# Review of a minibinder against a Fic/DOC family protein

The target was a Fic/DOC family protein from Campylobacterales, possibly a single domain of it. Its site combined helical side chains with loops offering backbone groups for hydrogen bonding.

Target sequence: MPFNELNEFDQMLLASNLIGAKNLKELNERERAITIKQEKILAINPIKGNFDYQHLKDIHKKLFEDVYVFAGFDRADIGLQGTFLKGNQHFVPGNEIKKYSQIIFKELQEKNLLKDCKDINSFSKGAANFMMELNALHPFREGNGRTQRIFINELAKNAGYKLDL

Starting 80-residue minibinder: SKEEKRKKIIKKYGDMIIENLELFEMILKKFLKAYKKLKKNPNDKEAYEEAYNTFDKLSFIVRIIQPIIKIAEKKLEEIN

Here is the predicted structure of the unmutated complex.
């Protein structure tokens, strides 16, 4: 076990992995192999949901349930209440995730899940705005991008579009 | 065999729990050091940030240990 070779967040990530990976390189490679499989499964058999915040968490759970102990749990669920530090960051603090996720997903519901857009250009603009808000929210310790992409692809299909992401 | 599978599960999740407890101890020492600085000077911004950040990390570790135990228990039940 490495004691001081990694920063503490990376040590905590390694300590949370269900794969048995001993370093970040091994974790990244094996995580990718598992999640590629799970993405294919989800493409064939999507998570049933109402495109609310819980639906996003359910996608994360399915994608990472064999990889991380915290699969399906956001940063607030696992006690990370403050600002999340990852490179340049400026993500919503953990103790504000409930408030801002509620706002973001209520707005999506009020726009009828973007189903009423006139064309793909209008849909793409609405989807891009929603994606920007999700990027800033950054609810999970890891796996935000892949989870978000899957959610957006399902949202697009539900609205009658096919996105090239 | 069943005995080999059981030993593998106990080692894997037991090692995982020990690793998290060792991280907890290391981070707890940093928290206590920062807290001592705050007691001497409550306006020490660096000590406040260190105490806050280490407390967040301690909270994370505590919150994932129980799920590790639950996963291990489920795996052991599947063998029996």

All structures and outcomes here were computed predictions, and none was measured in a laboratory. Each variant was compared with its parent, the best design at that point. Target residues are labelled as such; all others belong to the binder.

Variant 1. Glu22Phe changed a helix 1 residue with no lasting target contact, and Ser59Ala a helix 2 residue resting on target Gly79. Introducing them was predicted to lower binding. Ala59 kept that contact and Phe22 found no partner, so the contacts left the decline unexplained.

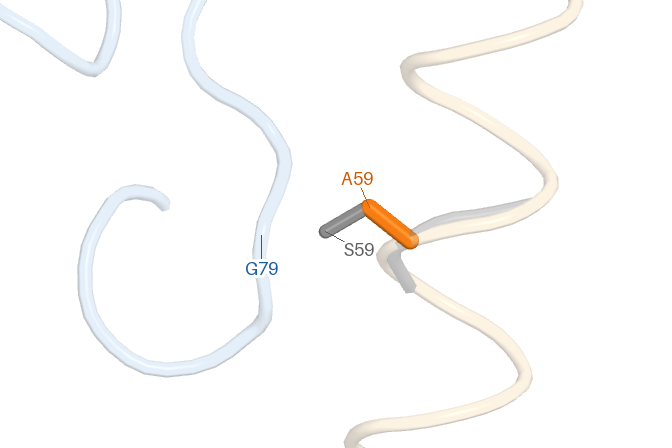
Ser59Ala beside target Gly79, with the old side chain gray, the new one orange and the target blue. The close-ups each come from a single predicted structure, whose polar contacts are dashed; the text follows the consensus of the predictions, so the two can differ.

Variant 2. Ile27Ala shortened a helix 1 residue grazing target Glu8, while Phe60Tyr altered a helix 2 ring seated among target Met12, Phe70, Ile78 and Leu80. The model expected binding to fall. Tyr60 exchanged contact with target Phe70 for a hydrogen bond to target Ser16, and Ala27 made no steady contact. Lost bulk at 27 may have loosened local packing.

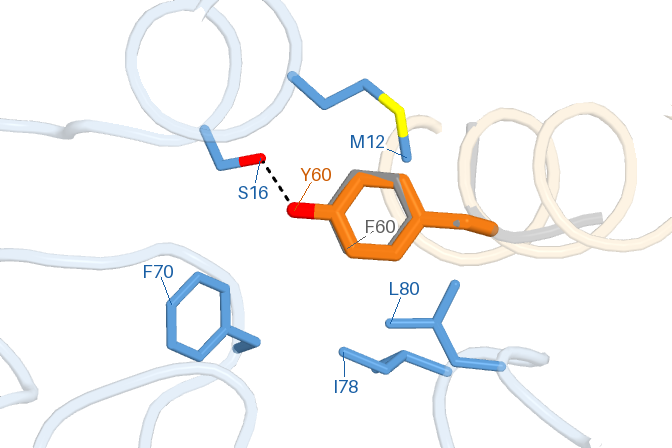
Phe60Tyr among target Met12, Ser16, Phe70, Ile78 and Leu80.

Variant 3. Phe60Tyr was paired with Arg63His, whose arginine had lain against target Ile78 and Gly79 and hydrogen-bonded to the backbone of target Asp77. Carrying both, the binder was predicted to attach more firmly, and it became the parent. His63 kept the packing without that bond, Tyr60 again bonded to target Ser16, and Ser59 gained a bond to the backbone of target Gly79. The tyrosine hydroxyl plausibly suited the polar rim of this hydrophobic patch, though neither mutation was tested alone.

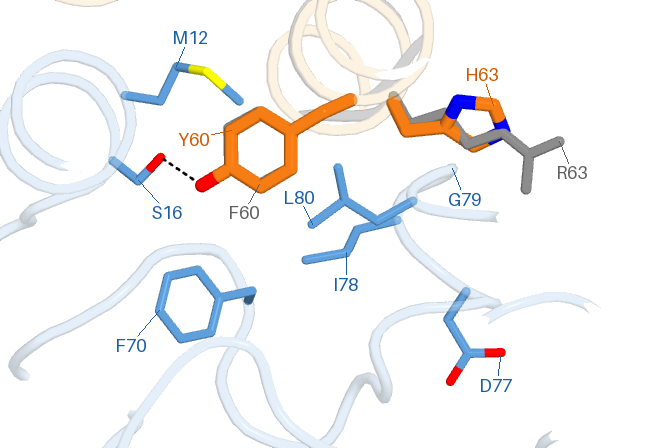
Phe60Tyr and Arg63His with target Met12, Ser16, Phe70 and Asp77 through Leu80.

Variant 4. Ile17Val in helix 1 and Asn53Asp in helix 2 replaced residues without persistent target contacts. With these applied, predicted binding was maintained, and the parent stayed. Val17 remained off the interface, while Asp53 put a negative charge near target Glu8, apparently at little net cost.

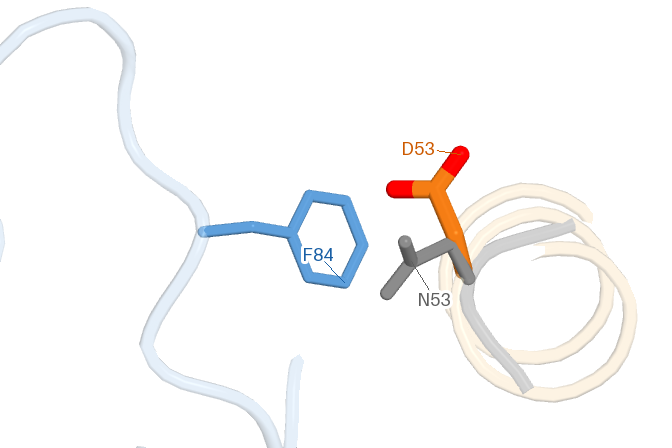
Asn53Asp with target Phe84.

Variant 5. Ser59Asn changed the serine bonded to target Gly79, and Tyr60Val the ring spanning target Met12, Ser16, Ile78 and Leu80. Introducing the pair lowered computed binding. Asn59 kept the backbone bond but lost its packing, and Val60 no longer reached target Ser16 or Ile78. Valine was probably too short to fill the patch.

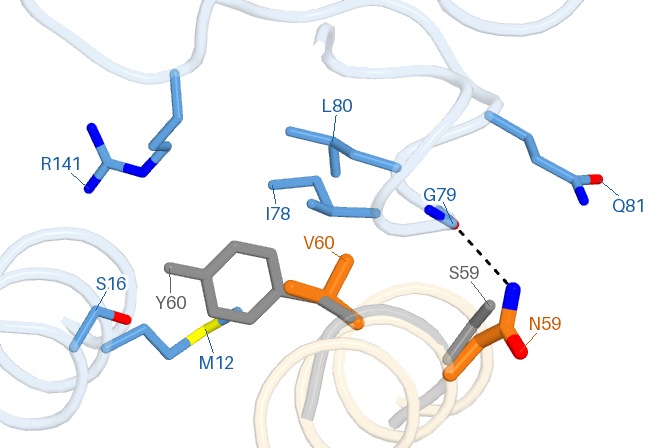
Tyr60Val and Ser59Asn with target Met12, Ser16, Ile78, Gly79 and Leu80.

Variant 6. Lys57Glu reversed a helix 2 charge that formed a salt bridge with target Glu8, and Tyr60His replaced the ring bonded to target Ser16. The model expected binding to fall sharply. Glu57 faced target Glu8 with a like charge, while His60 kept its packing but bonded instead to the backbone of target Ile78. Repulsion was a likely cause, although the more polar ring may have contributed.

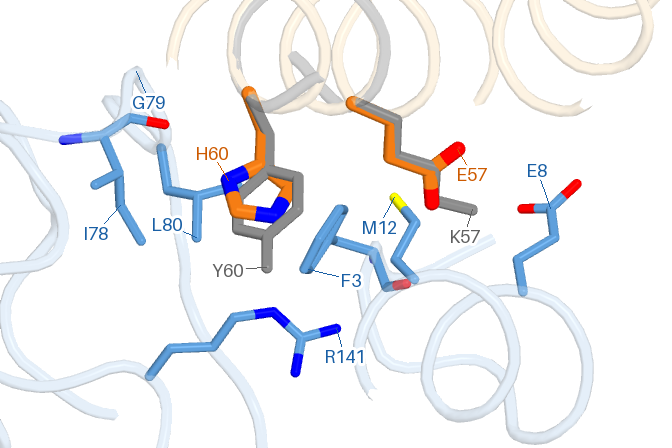
Tyr60His and Lys57Glu with target Phe3, Glu8, Met12, Ile78 and Leu80.

Variant 7. His63Tyr and Ile68Met changed helix 2 residues lying against target Ile78 and Gly79, and target Val69, respectively. Carrying them, the binder was predicted to attach far less firmly. Both kept their partners, and Tyr13 gained contact with target Leu18, so the contacts offered no explanation.

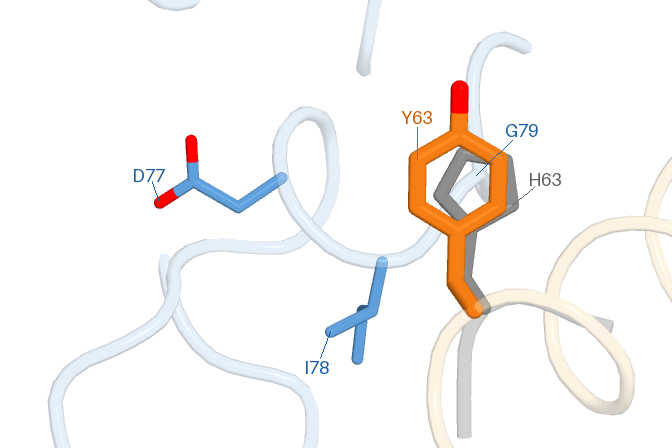
His63Tyr beside target Asp77, Ile78 and Gly79.

Variant 8. Leu23Lys replaced a helix 1 leucine nestled against target Phe3, Gln11 and Met12, and Ile68Met again altered the neighbor of target Val69. With both applied, predicted binding was greatly reduced. The binder could not be placed reliably, leaving its contacts unknown. Burying a charge at 23 may have been costly, but Ile68Met had now accompanied both this large decline and the previous one.

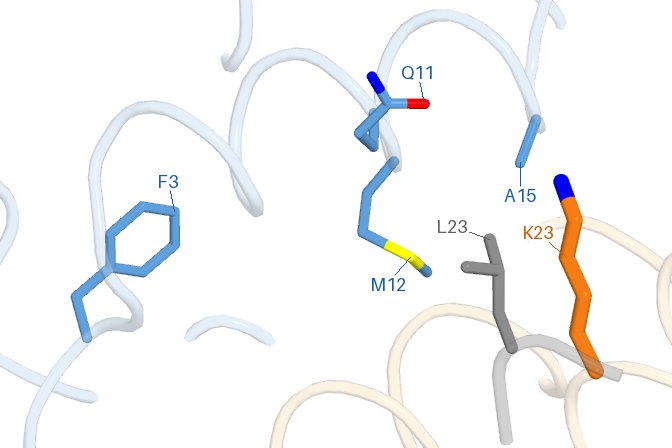
Leu23Lys with target Phe3, Gln11, Met12 and Ala15.

Variant 9. Met16His and Glu19Val changed helix 1 residues touching target Leu18 and Ala15, respectively. Introducing them was predicted to weaken binding. His16 hydrogen-bonded to the backbone of target Ala15, and Val19 only brushed target Phe3 and Ala15. Target Leu18 lost its contacts with position 16, Lys12 and Ile71, suggesting that the new bond did not repay a loosened grip on that loop.

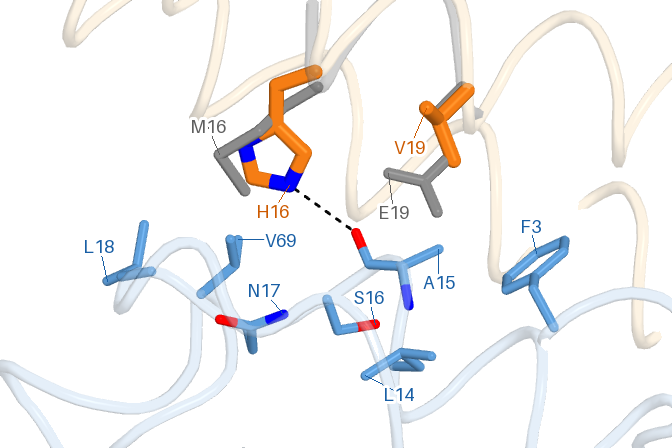
Met16His and Glu19Val with target Phe3, Ala15 and Leu18.

Variant 10. Lys30Arg altered a helix 1 salt bridge to target Glu8, and Ile64Asn a helix 2 contact with target Val69 and Phe70. The model expected binding to drop. Arg30 kept the bridge without the packing, while Asn64 bonded to target Ser16 and left target Phe70. The added polar bonding probably failed to offset the lost hydrophobic contact.

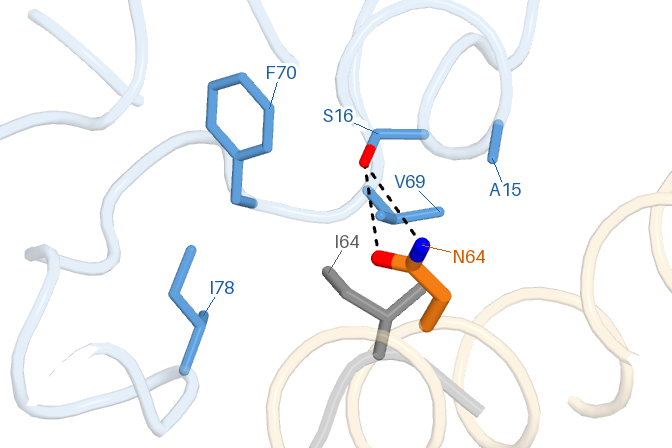
Ile64Asn among target Ser16, Val69 and Phe70.

Variant 11. Glu19Val, at the contact with target Ala15, was combined with Pro67Arg, whose proline had rested on target Val69. Carrying these, the binder was expected to attach more firmly, and it became the parent. Val19 sat against target Ala15, while Arg67 hydrogen-bonded to the backbone of target Val69 and lay along target Val69 and Phe73. Arginine's reach, and perhaps removing a proline from helix 2, could explain the gain, though Val19 may have shared in it.

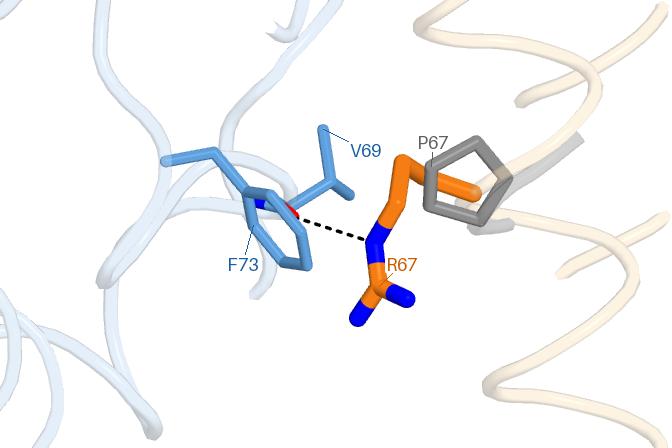
Pro67Arg with target Val69 and Phe73.

Variant 12. Val19Leu enlarged the residue on target Ala15, and Ser59Met replaced the serine bonded to target Gly79. With both applied, modelled binding was about the same, and the parent was retained. Leu19 additionally reached target Phe3, while Met59 touched target Gly79 without the bond. Gain and loss may have cancelled.

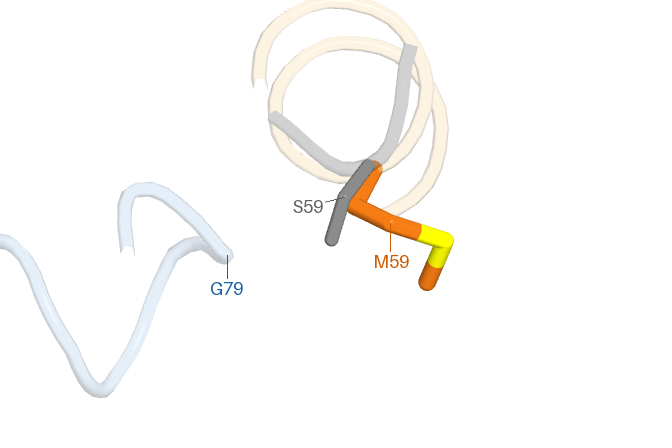
Ser59Met beside target Gly79.

Variant 13. Lys30Tyr replaced a lysine paired with target Glu8, and Ile64His an isoleucine touching target Ser16, Val69 and Phe70. Introducing them lowered predicted binding greatly. Tyr30 had no stable partner, and His64 lost target Phe70. The missing salt bridge and a polar ring in a largely hydrophobic spot were both plausible causes.

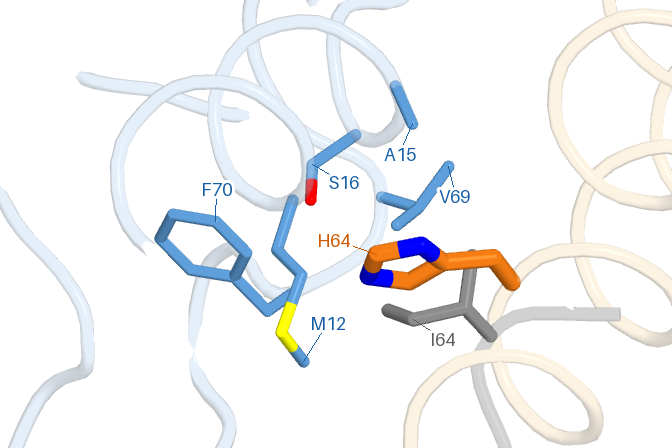
Ile64His among target Ser16, Val69 and Phe70.

Variant 14. Leu23Gln changed the leucine against target Phe3, Gln11 and Met12. Asp56Pro replaced a helix 2 aspartate that touched target Leu80 and Gln81 and bonded to the backbone of target Gln81 and Gly82. The model expected binding to fall steeply. Gln23 lost target Phe3, Pro56 only skimmed the loop, and Tyr52 left target Gly82. Polarity at 23 or a proline distorting the helix could have been responsible.

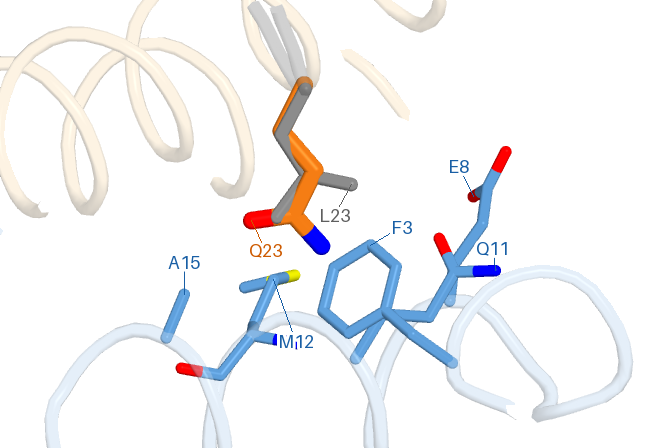
Leu23Gln with target Phe3, Gln11 and Met12.

Variant 15. Ile27Leu altered a contact with target Glu8, and Asp56Gly removed the side chain bonded to target Gln81 and Gly82. Carrying both, the binder was predicted to attach about as firmly, so the parent stayed. Leu27 kept its contact, Gly56 hardly met the loop, and Asn53 gained a bond to the backbone of target Thr83. The aspartate's bonds appeared dispensable or replaceable.

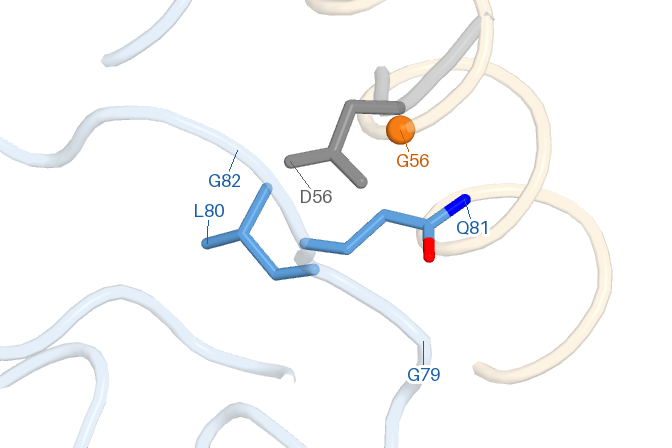
Asp56Gly beside target Gly79 through Gly82.

Variant 16. Tyr13Phe changed a helix 1 ring grazing target Leu18, and Asp56Tyr replaced the same loop-bonding aspartate. With these applied, predicted binding was maintained, and neither was carried forward. Phe13 settled against target Leu18, and Tyr56 against target Gln81 and Gly82. Added packing may have compensated for the lost hydrogen bonds.

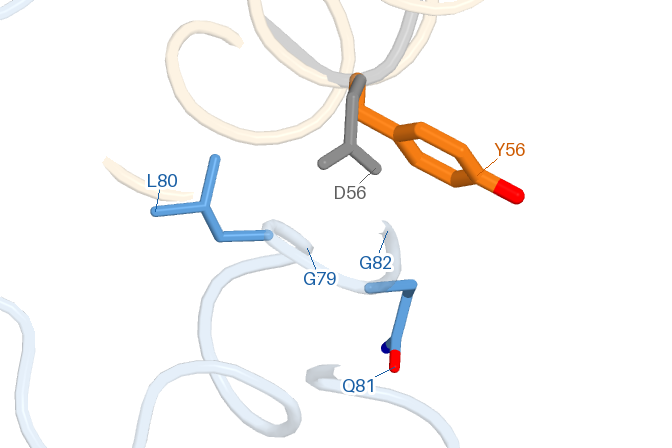
Asp56Tyr beside target Gly79 through Gly82.

The best design was variant 11, carrying Glu19Val, Phe60Tyr, Arg63His and Pro67Arg. It was predicted to bind far better than the starting design, with a confidently modelled interface.

Final sequence: SKEEKRKKIIKKYGDMIIVNLELFEMILKKFLKAYKKLKKNPNDKEAYEEAYNTFDKLSYIVHIIQRIIKIAEKKLEEIN

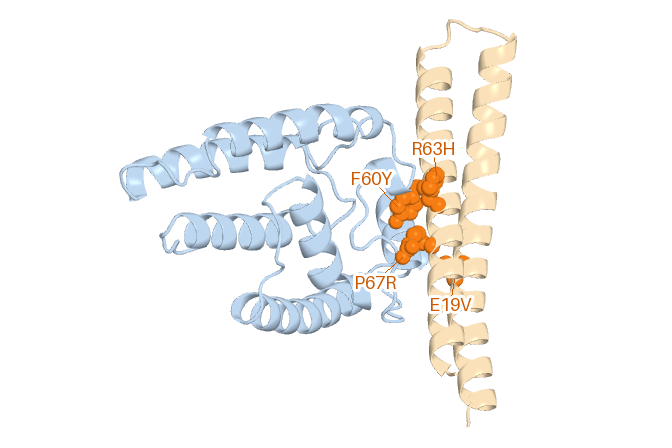
The final complex, with the target pale blue, the binder pale orange and side chains differing from the start as orange spheres.

Because mutations came in pairs, the preferences at individual positions remained inferences. The predictions favored a hydrophobic center: Leu23 against target Phe3 and Met12, Ile64 and Ile68 around target Val69, and a large aromatic at 60, where tyrosine also reached target Ser16. Around it, they favored Lys30 and Lys57 beside target Glu8, Met16 on target Leu18, His63 over target Ile78 and Gly79, and Arg67 reaching the backbone of target Val69. Position 19 accepted valine or leucine, and position 56 tolerated glycine or tyrosine. The predictions argued against polar residues at 16, 23 or 64, losing either positive charge beside target Glu8, a smaller side chain at 60, proline at 56, tyrosine at 63 and methionine at 68.